# Interface changes in a minibinder against a DUF222 domain-containing protein

The target is a DUF222 domain-containing protein from the Terrabacteria group, possibly a single domain of it. Its site is helical and mixes nonpolar, polar and charged side chains.

Target sequence: MLSRPTTAQILEDCRRELSEVVAPALSDEAAAVSLAMLDEVLRNCAVRASHEIAWMMEEIDSMTAYAAEVAETVEDDTAISTALATHRASLADSLHLDDVCISYSTAGHCLAEALGTARVGGSTDLLRRGRALLAERMEREDEIKGDWGFVGRG

Starting 64-residue binder: DPYDVDVSKYPPVPNSIVSAAYTDKDGNVVIYYAAKTEDEDGEEIYRELKRIYKDGKLIKEEYL

Predicted complex (target, then binder):
């Protein structure tokens, strides 16, 4: 059945097998370190499998809304308007991961153009609010990665 | 698709995450990072770093 077990539940079952069967059977210190690193990767994947689509959709909305606000506020909005047009063209009526990832990337580009524009021609408050979005994105990524710091694919 | 960039091929930036990446019309790879930095007083400040790569080599870097 597609809805059960969820991918996250399967990953947690793998973690349980590692902790209950494999870890107790290891005596080599390097292997034990490798197992702990693998366990942390599986934990990260379980968090991503549960949330990544919903979190990307939330972040797309906040990034594009900010970019649209900056475009309405500043005199030269060409770079932002071009990025927003590209974002709109990238939208698919789809929740498939690859489709959402494309829209997320184009939305992130909108934020980047908006921040660059707000720094030069926007208000201090507008720039501060855009930088707060960067902080929120980094906090979400830290929640997924924890202390590992392993860089995934883009 | 210009937004399908394998960012793992590029050096990581400390205290950052990739926020966007794309390949421009000239084949340059543009990568944006949300980066935790410090201001002159040592207070935490979040900025966007833009890097441009040509043929795998960093040709431009700037904070936005």
């Amino acid at each position: 059945m597609l809805s059960r077990p969820t991918t996250a539940q399967i990953l947690e079952d793998c973690r349980r097998e590692l902790s209950e069967v494999v870890a107790p059977a290891l005596s080599d210190e390097a292997a034990a370190v490798s197992l702990a690193m693998l366990d942390e990767v599986l934990r990260n994947c379980a968090v991503r499998a549960s949330h990544e689509i919903a979190w990307m959709m939330e972040e797309i909305d906040s990034m594009t809304a900010y970019a649209a606000e900056v475009a309405e506020t500043v005199e030269d909005d060409t770079a932002i308007s071009t990025a927003l047009a590209t974002h709109r063209a990238s939208l698919a009526d789809s929740l498939h991961l690859d489709d959402v990832c494309i829209s997320y990337s184009t939305a992130g580009h909108c934020l980047a153009e908006a921040l660059g524009t707000a720094r030069v021609g926007g208000s201090t408050d507008l720039l501060r609010r855009g930088r707060a979005l960067l902080a929120e994105r980094m906090e979400r990524e830290d929640e997924i990665k924890g202390d590992w710091g392993f860089v995934g694919r883009g | 698709d210009p937004y399908d960039v394998d960012v793992s091929k590029y050096p990581p930036v400390p205290n950052s995450i990739v926020s966007a990446a794309y390949t421009d019309k000239d084949g340059n790879v543009v990568i944006y990072y949300a980066a935790k930095t410090e201001d002159e007083d040592g207070e935490e400040i979040y900025r966007e770093l833009k890097r441009i790569y040509k043929d795998g080599k960093l040709i431009k870097e700037e904070y936005l």

The binder lays three strands and nearby loops against the target, mainly around target residues S105–R119 and R131–E141. Structures and outcomes alike are computed rather than measured, so every effect on binding is a prediction. Each mutant is made from and compared with the reference, the best design so far.

## K25E + Y46L

K25E + Y46L is predicted to improve binding and becomes the reference. On strand 3, L46 keeps tyrosine's contacts with target A135 and M138 and adds L134, suggesting a better fit to this nonpolar patch. Binder K36 and E48 also gain salt bridges. Loop position 25 makes no lasting contact, but neither change is tested alone.

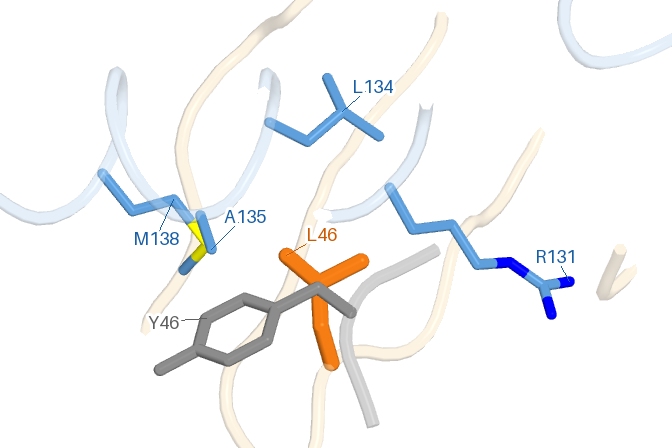
Y46L beside target L134, A135 and M138, with the old side chain gray, the new one orange and target residues blue. Only one of the repeated predictions is pictured each time, with dashes for its possible hydrogen bonds; the text goes by what most predictions agree on, which may be fewer bonds.

## S8D + Y22K

S8D + Y22K gives a large predicted loss. On strand 1, K22 trades a hydrogen bond to target H109 for a salt bridge with E113, while binder Y3 also loses H109. The new charge pair may not repay that disruption. Loop position 8 stays off the interface.

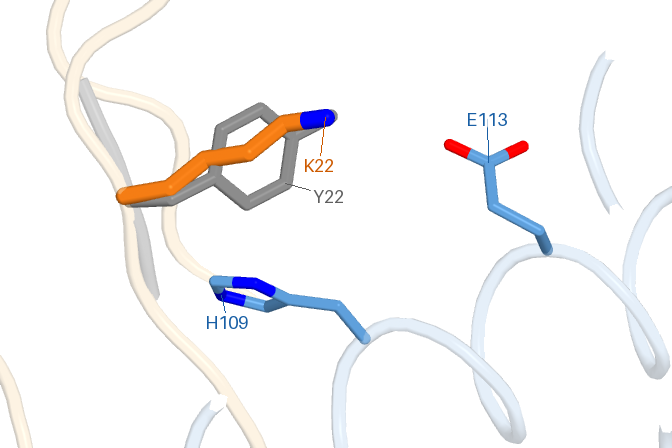
Y22K with target H109 and E113.

## P12A + Y22F

Predicted binding is essentially unchanged by P12A + Y22F. F22 still rests against target H109 without the hydrogen bond, suggesting that the ring matters more than the hydroxyl. Loop position 12 has no stable contact either way.

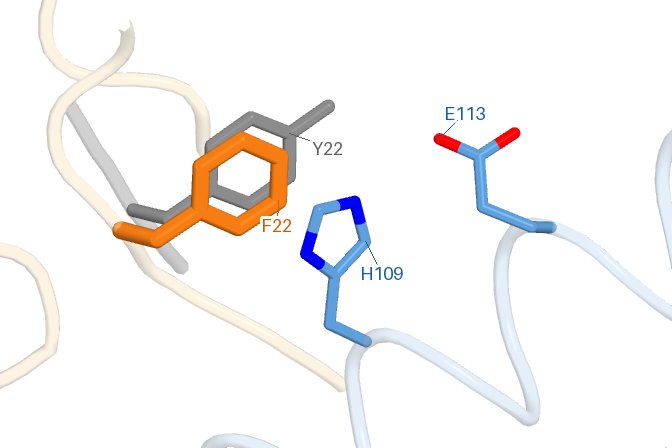
Y22F with target H109 and E113.

## I17M + Y32L

I17M + Y32L is predicted to impair binding. M17 on strand 1 retains target R137, M138 and E141, and L32 on strand 2 retains A112. However, the binder shifts, losing its S19 backbone hydrogen bond to target R137 and its E48 salt bridges. Either altered shape could be responsible.

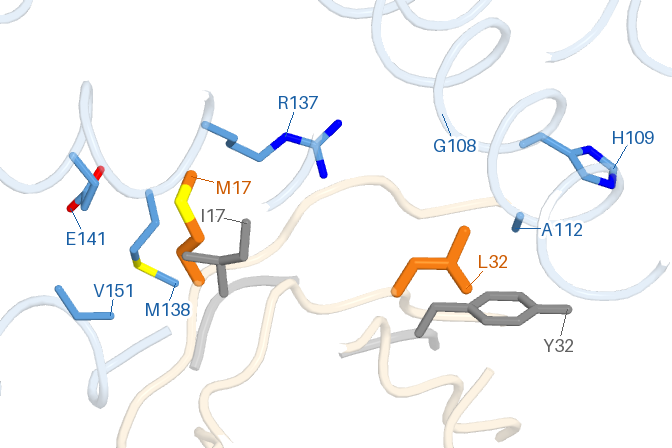
I17M + Y32L with target A112, R137, M138 and E141.

## S19M + L46H + E48A

S19M + L46H + E48A brings a predicted gain and is carried forward. On strand 1, M19 keeps the backbone hydrogen bond to target R137 and adds packing against G108, L111, A112, L134 and R137. H46 preserves leucine's contacts, while A48 on strand 3 gives up salt bridges to target R119 and R131. Binder A21 gains a backbone hydrogen bond to target S105. Burying methionine plausibly outweighs the lost charge pairs, although the changes are not separated.

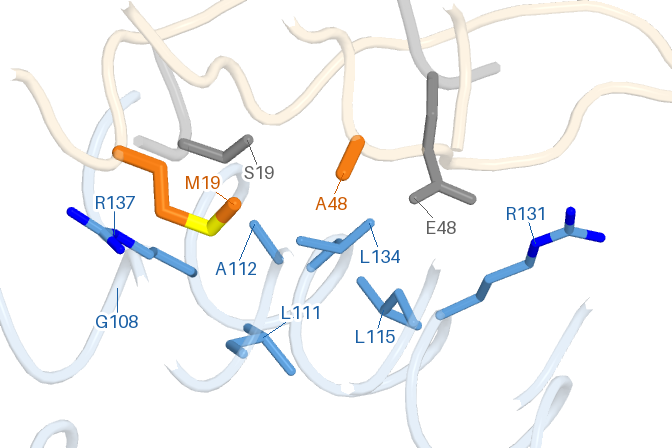
S19M + E48A with target G108, L111, A112, R131, L134 and R137.

## A20V + A34I + L64F

A20V + A34I + L64F leaves predicted binding about level. V20 on strand 1 keeps the same partners, I34 on strand 2 adds target R137, and terminal F64 moves from target A112 to L115, G116 and R119. Contacts lost by binder Y3, I17 and M19 may offset these additions.

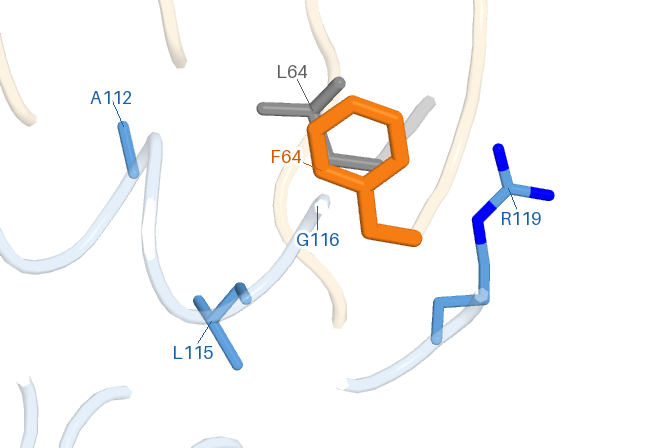
L64F with target A112, L115, G116 and R119.

## M19E

M19E is predicted to impair binding severely. Glutamate forms a salt bridge with target R137 but loses the backbone hydrogen bond and the packing against G108, L111 and A112. This isolated change supports a need for nonpolar bulk here, where a charge would be costly to bury.

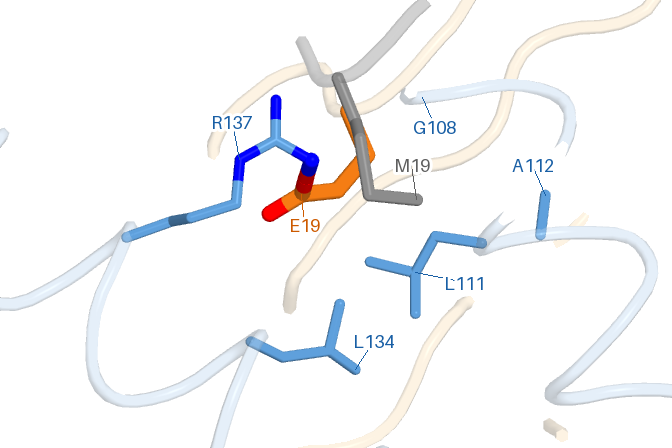
M19E with target G108, L111, A112, L134 and R137.

## N15Q + H46Y + L64Q

A large predicted loss follows N15Q + H46Y + L64Q. Loop position 15 still only grazes target M138, Y46 keeps histidine's partners, and Q64 moves from target A112 to G116. Binder Y32 loses a hydrogen bond to target H109, and binder K36 loses M138. These contacts do not single out a cause.

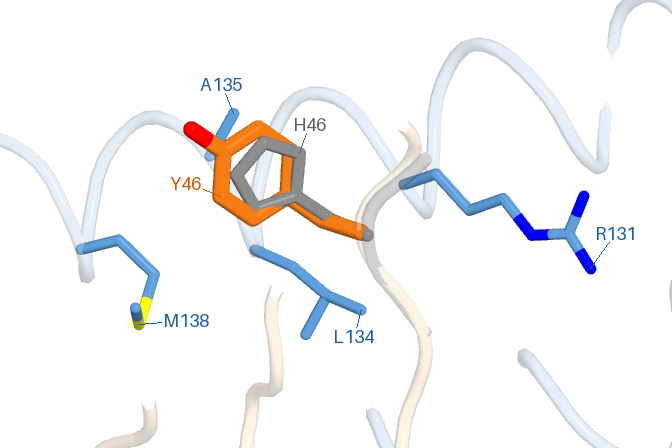
H46Y with target L134, A135 and M138.

## A34E + R47Q + A48R

A34E + R47Q + A48R produces a large predicted loss. The mutant cannot be placed reliably, so its contacts are unknown. In the reference, both alanines face nonpolar target residues, including L134, which probably suit large charged groups poorly. Any benefit from removing the charge of binder R47 near target R119 and R131 is obscured.

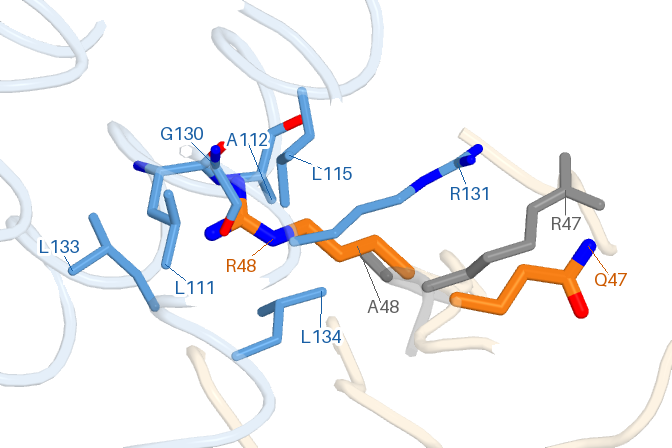
R47Q + A48R laid onto the reference pose, near target A112, L115, R131 and L134.

## A34L

A34L is predicted to impair binding. Leucine keeps target L134 and M138 and adds R137, but binder I17 loses R137 and M138, and binder M19 loses L111. Leucine's shape appears to crowd its neighbors.

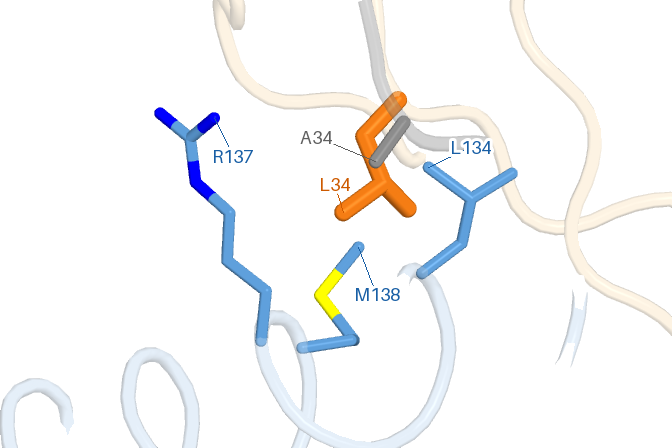
A34L with target L134, R137 and M138.

## A34Y + A35L

For A34Y + A35L, the predicted loss is large. Y34 reaches only the target residues that alanine already touches, and adjacent L35 loses a marginal contact with target M138. Binder M19 and A20 lose some packing, suggesting that the added bulk on strand 2 disturbs strand 1.

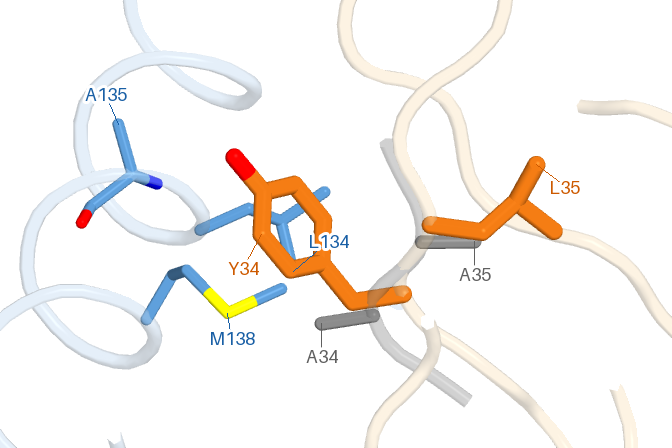
A34Y + A35L with target L134, A135 and M138.

## Y32F

Y32F is predicted to be roughly neutral. The ring stays against target H109 and A112 while hydrogen bonds to H109 and E113 disappear, so the hydroxyl seems dispensable.

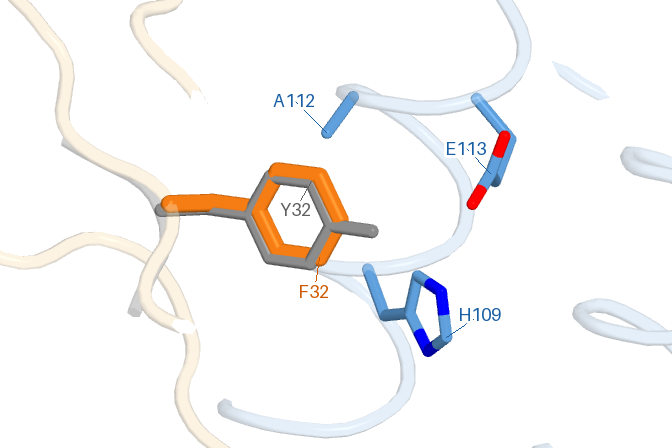
Y32F with target H109, A112 and E113.

## S16W

S16W is predicted to impair binding sharply. On strand 1, serine skims target M138, whereas tryptophan finds no stable partner. Binder I17 and M19 both lose contacts, so the effect is probably indirect.

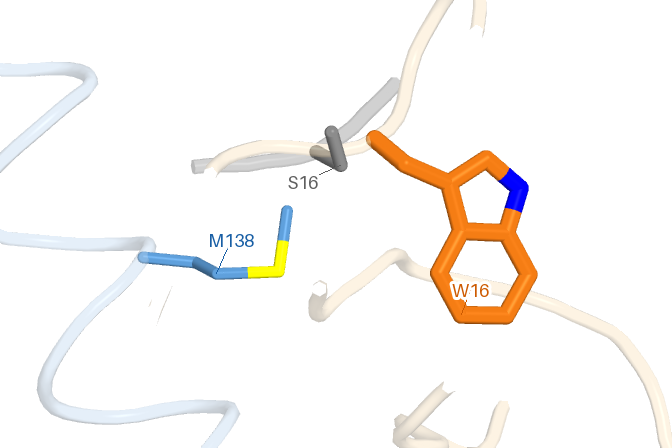
S16W near target M138.

## N15K + A34V + R47E

N15K + A34V + R47E makes little predicted difference. K15 remains peripheral, and V34 keeps target L134 and M138. On strand 3, E47 replaces a like-charge approach to target R119 and R131 with a salt bridge to R131. The contacts do not explain why this yields no net gain.

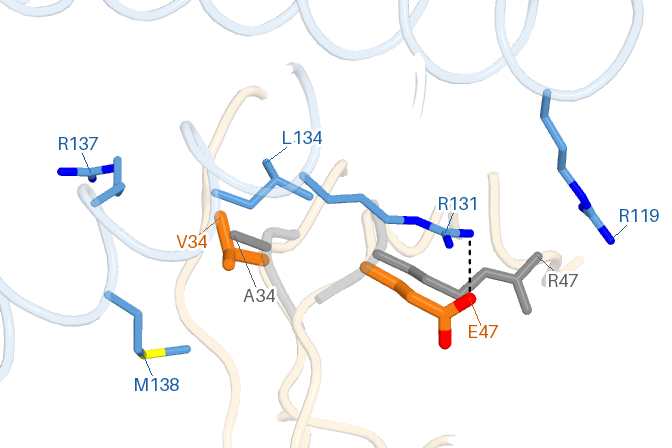
A34V + R47E with target R119, R131, L134 and M138.

## I17F

I17F results in a predicted loss. The ring keeps target M138 and E141 but exchanges R137 for K145, and binder M19 loses its backbone hydrogen bond to R137. Compact, branched isoleucine may seat the strand better.

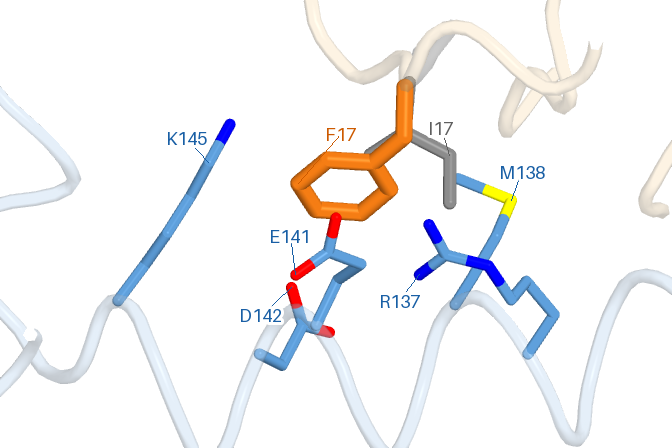
I17F with target R137, M138, E141 and K145.

## P12E

With P12E, predicted binding stays about the same. Only a glancing contact with target G154 disappears, consistent with a peripheral loop position.

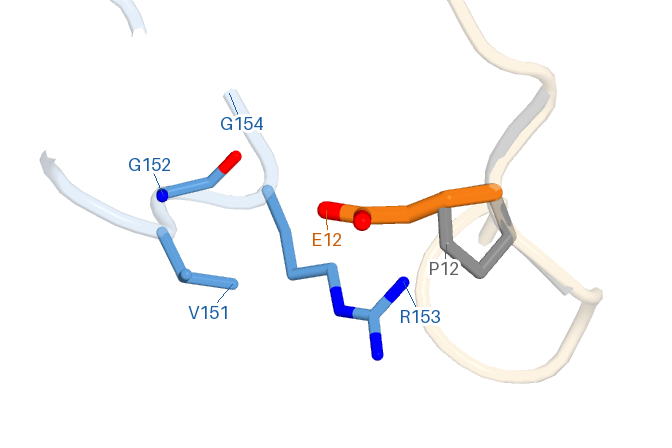
P12E near target V151 through G154.

## A20S

A20S is predicted to improve binding and is retained. Serine preserves packing against target S105, G108 and H109 while adding hydrogen bonds to the backbone and side chain of S105. Its small hydroxyl apparently finds polar partners without crowding the strand. Binder D1 and Y3 also gain packing against target I102 and H109, respectively.

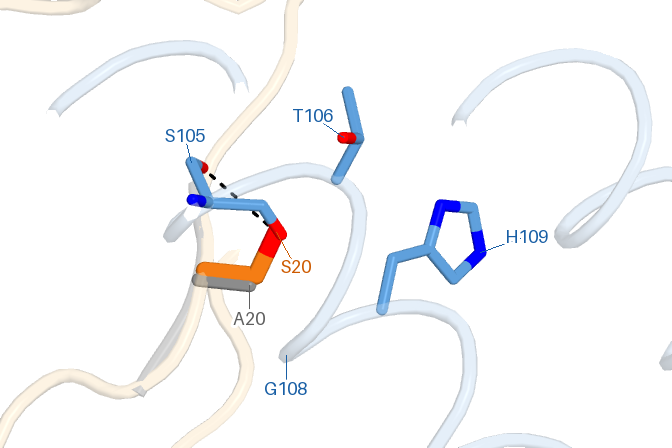
A20S with target S105, T106, G108 and H109.

## The final design and what the predictions favor

The best design carries S19M + S20 in place of A20 + K25E + Y46H + E48A and shows a large predicted gain over the start.

Final sequence: DPYDVDVSKYPPVPNSIVMSAYTDEDGNVVIYYAAKTEDEDGEEIHRALKRIYKDGKLIKEEYL

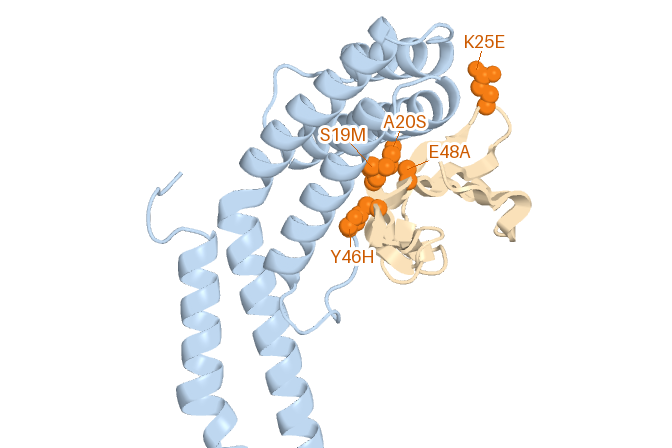
The final complex, with the target pale blue, the binder pale orange and side chains that differ from the start as orange spheres.

The predictions favor an interface built around binder strand 1: isoleucine at 17 against target R137 and M138, nonpolar methionine at 19 among target L111, A112 and L134, and a small hydrogen-bonding serine at 20 beside target S105. Near target H109, where binder Y3 also sits, they favor aromatic rings at binder positions 22 and 32, with either hydroxyl optional.

Facing target L134 and M138, binder position 34 suits alanine and tolerates valine or isoleucine in combination with other changes. Leucine or histidine at binder position 46 and alanine at 48 accompany predicted gains, though none is isolated. The predictions disfavor charge in the nonpolar patch and bulk that unsettles strand 1, as with binder W16, F17 or L34. A new salt bridge alone is no assurance of a predicted gain.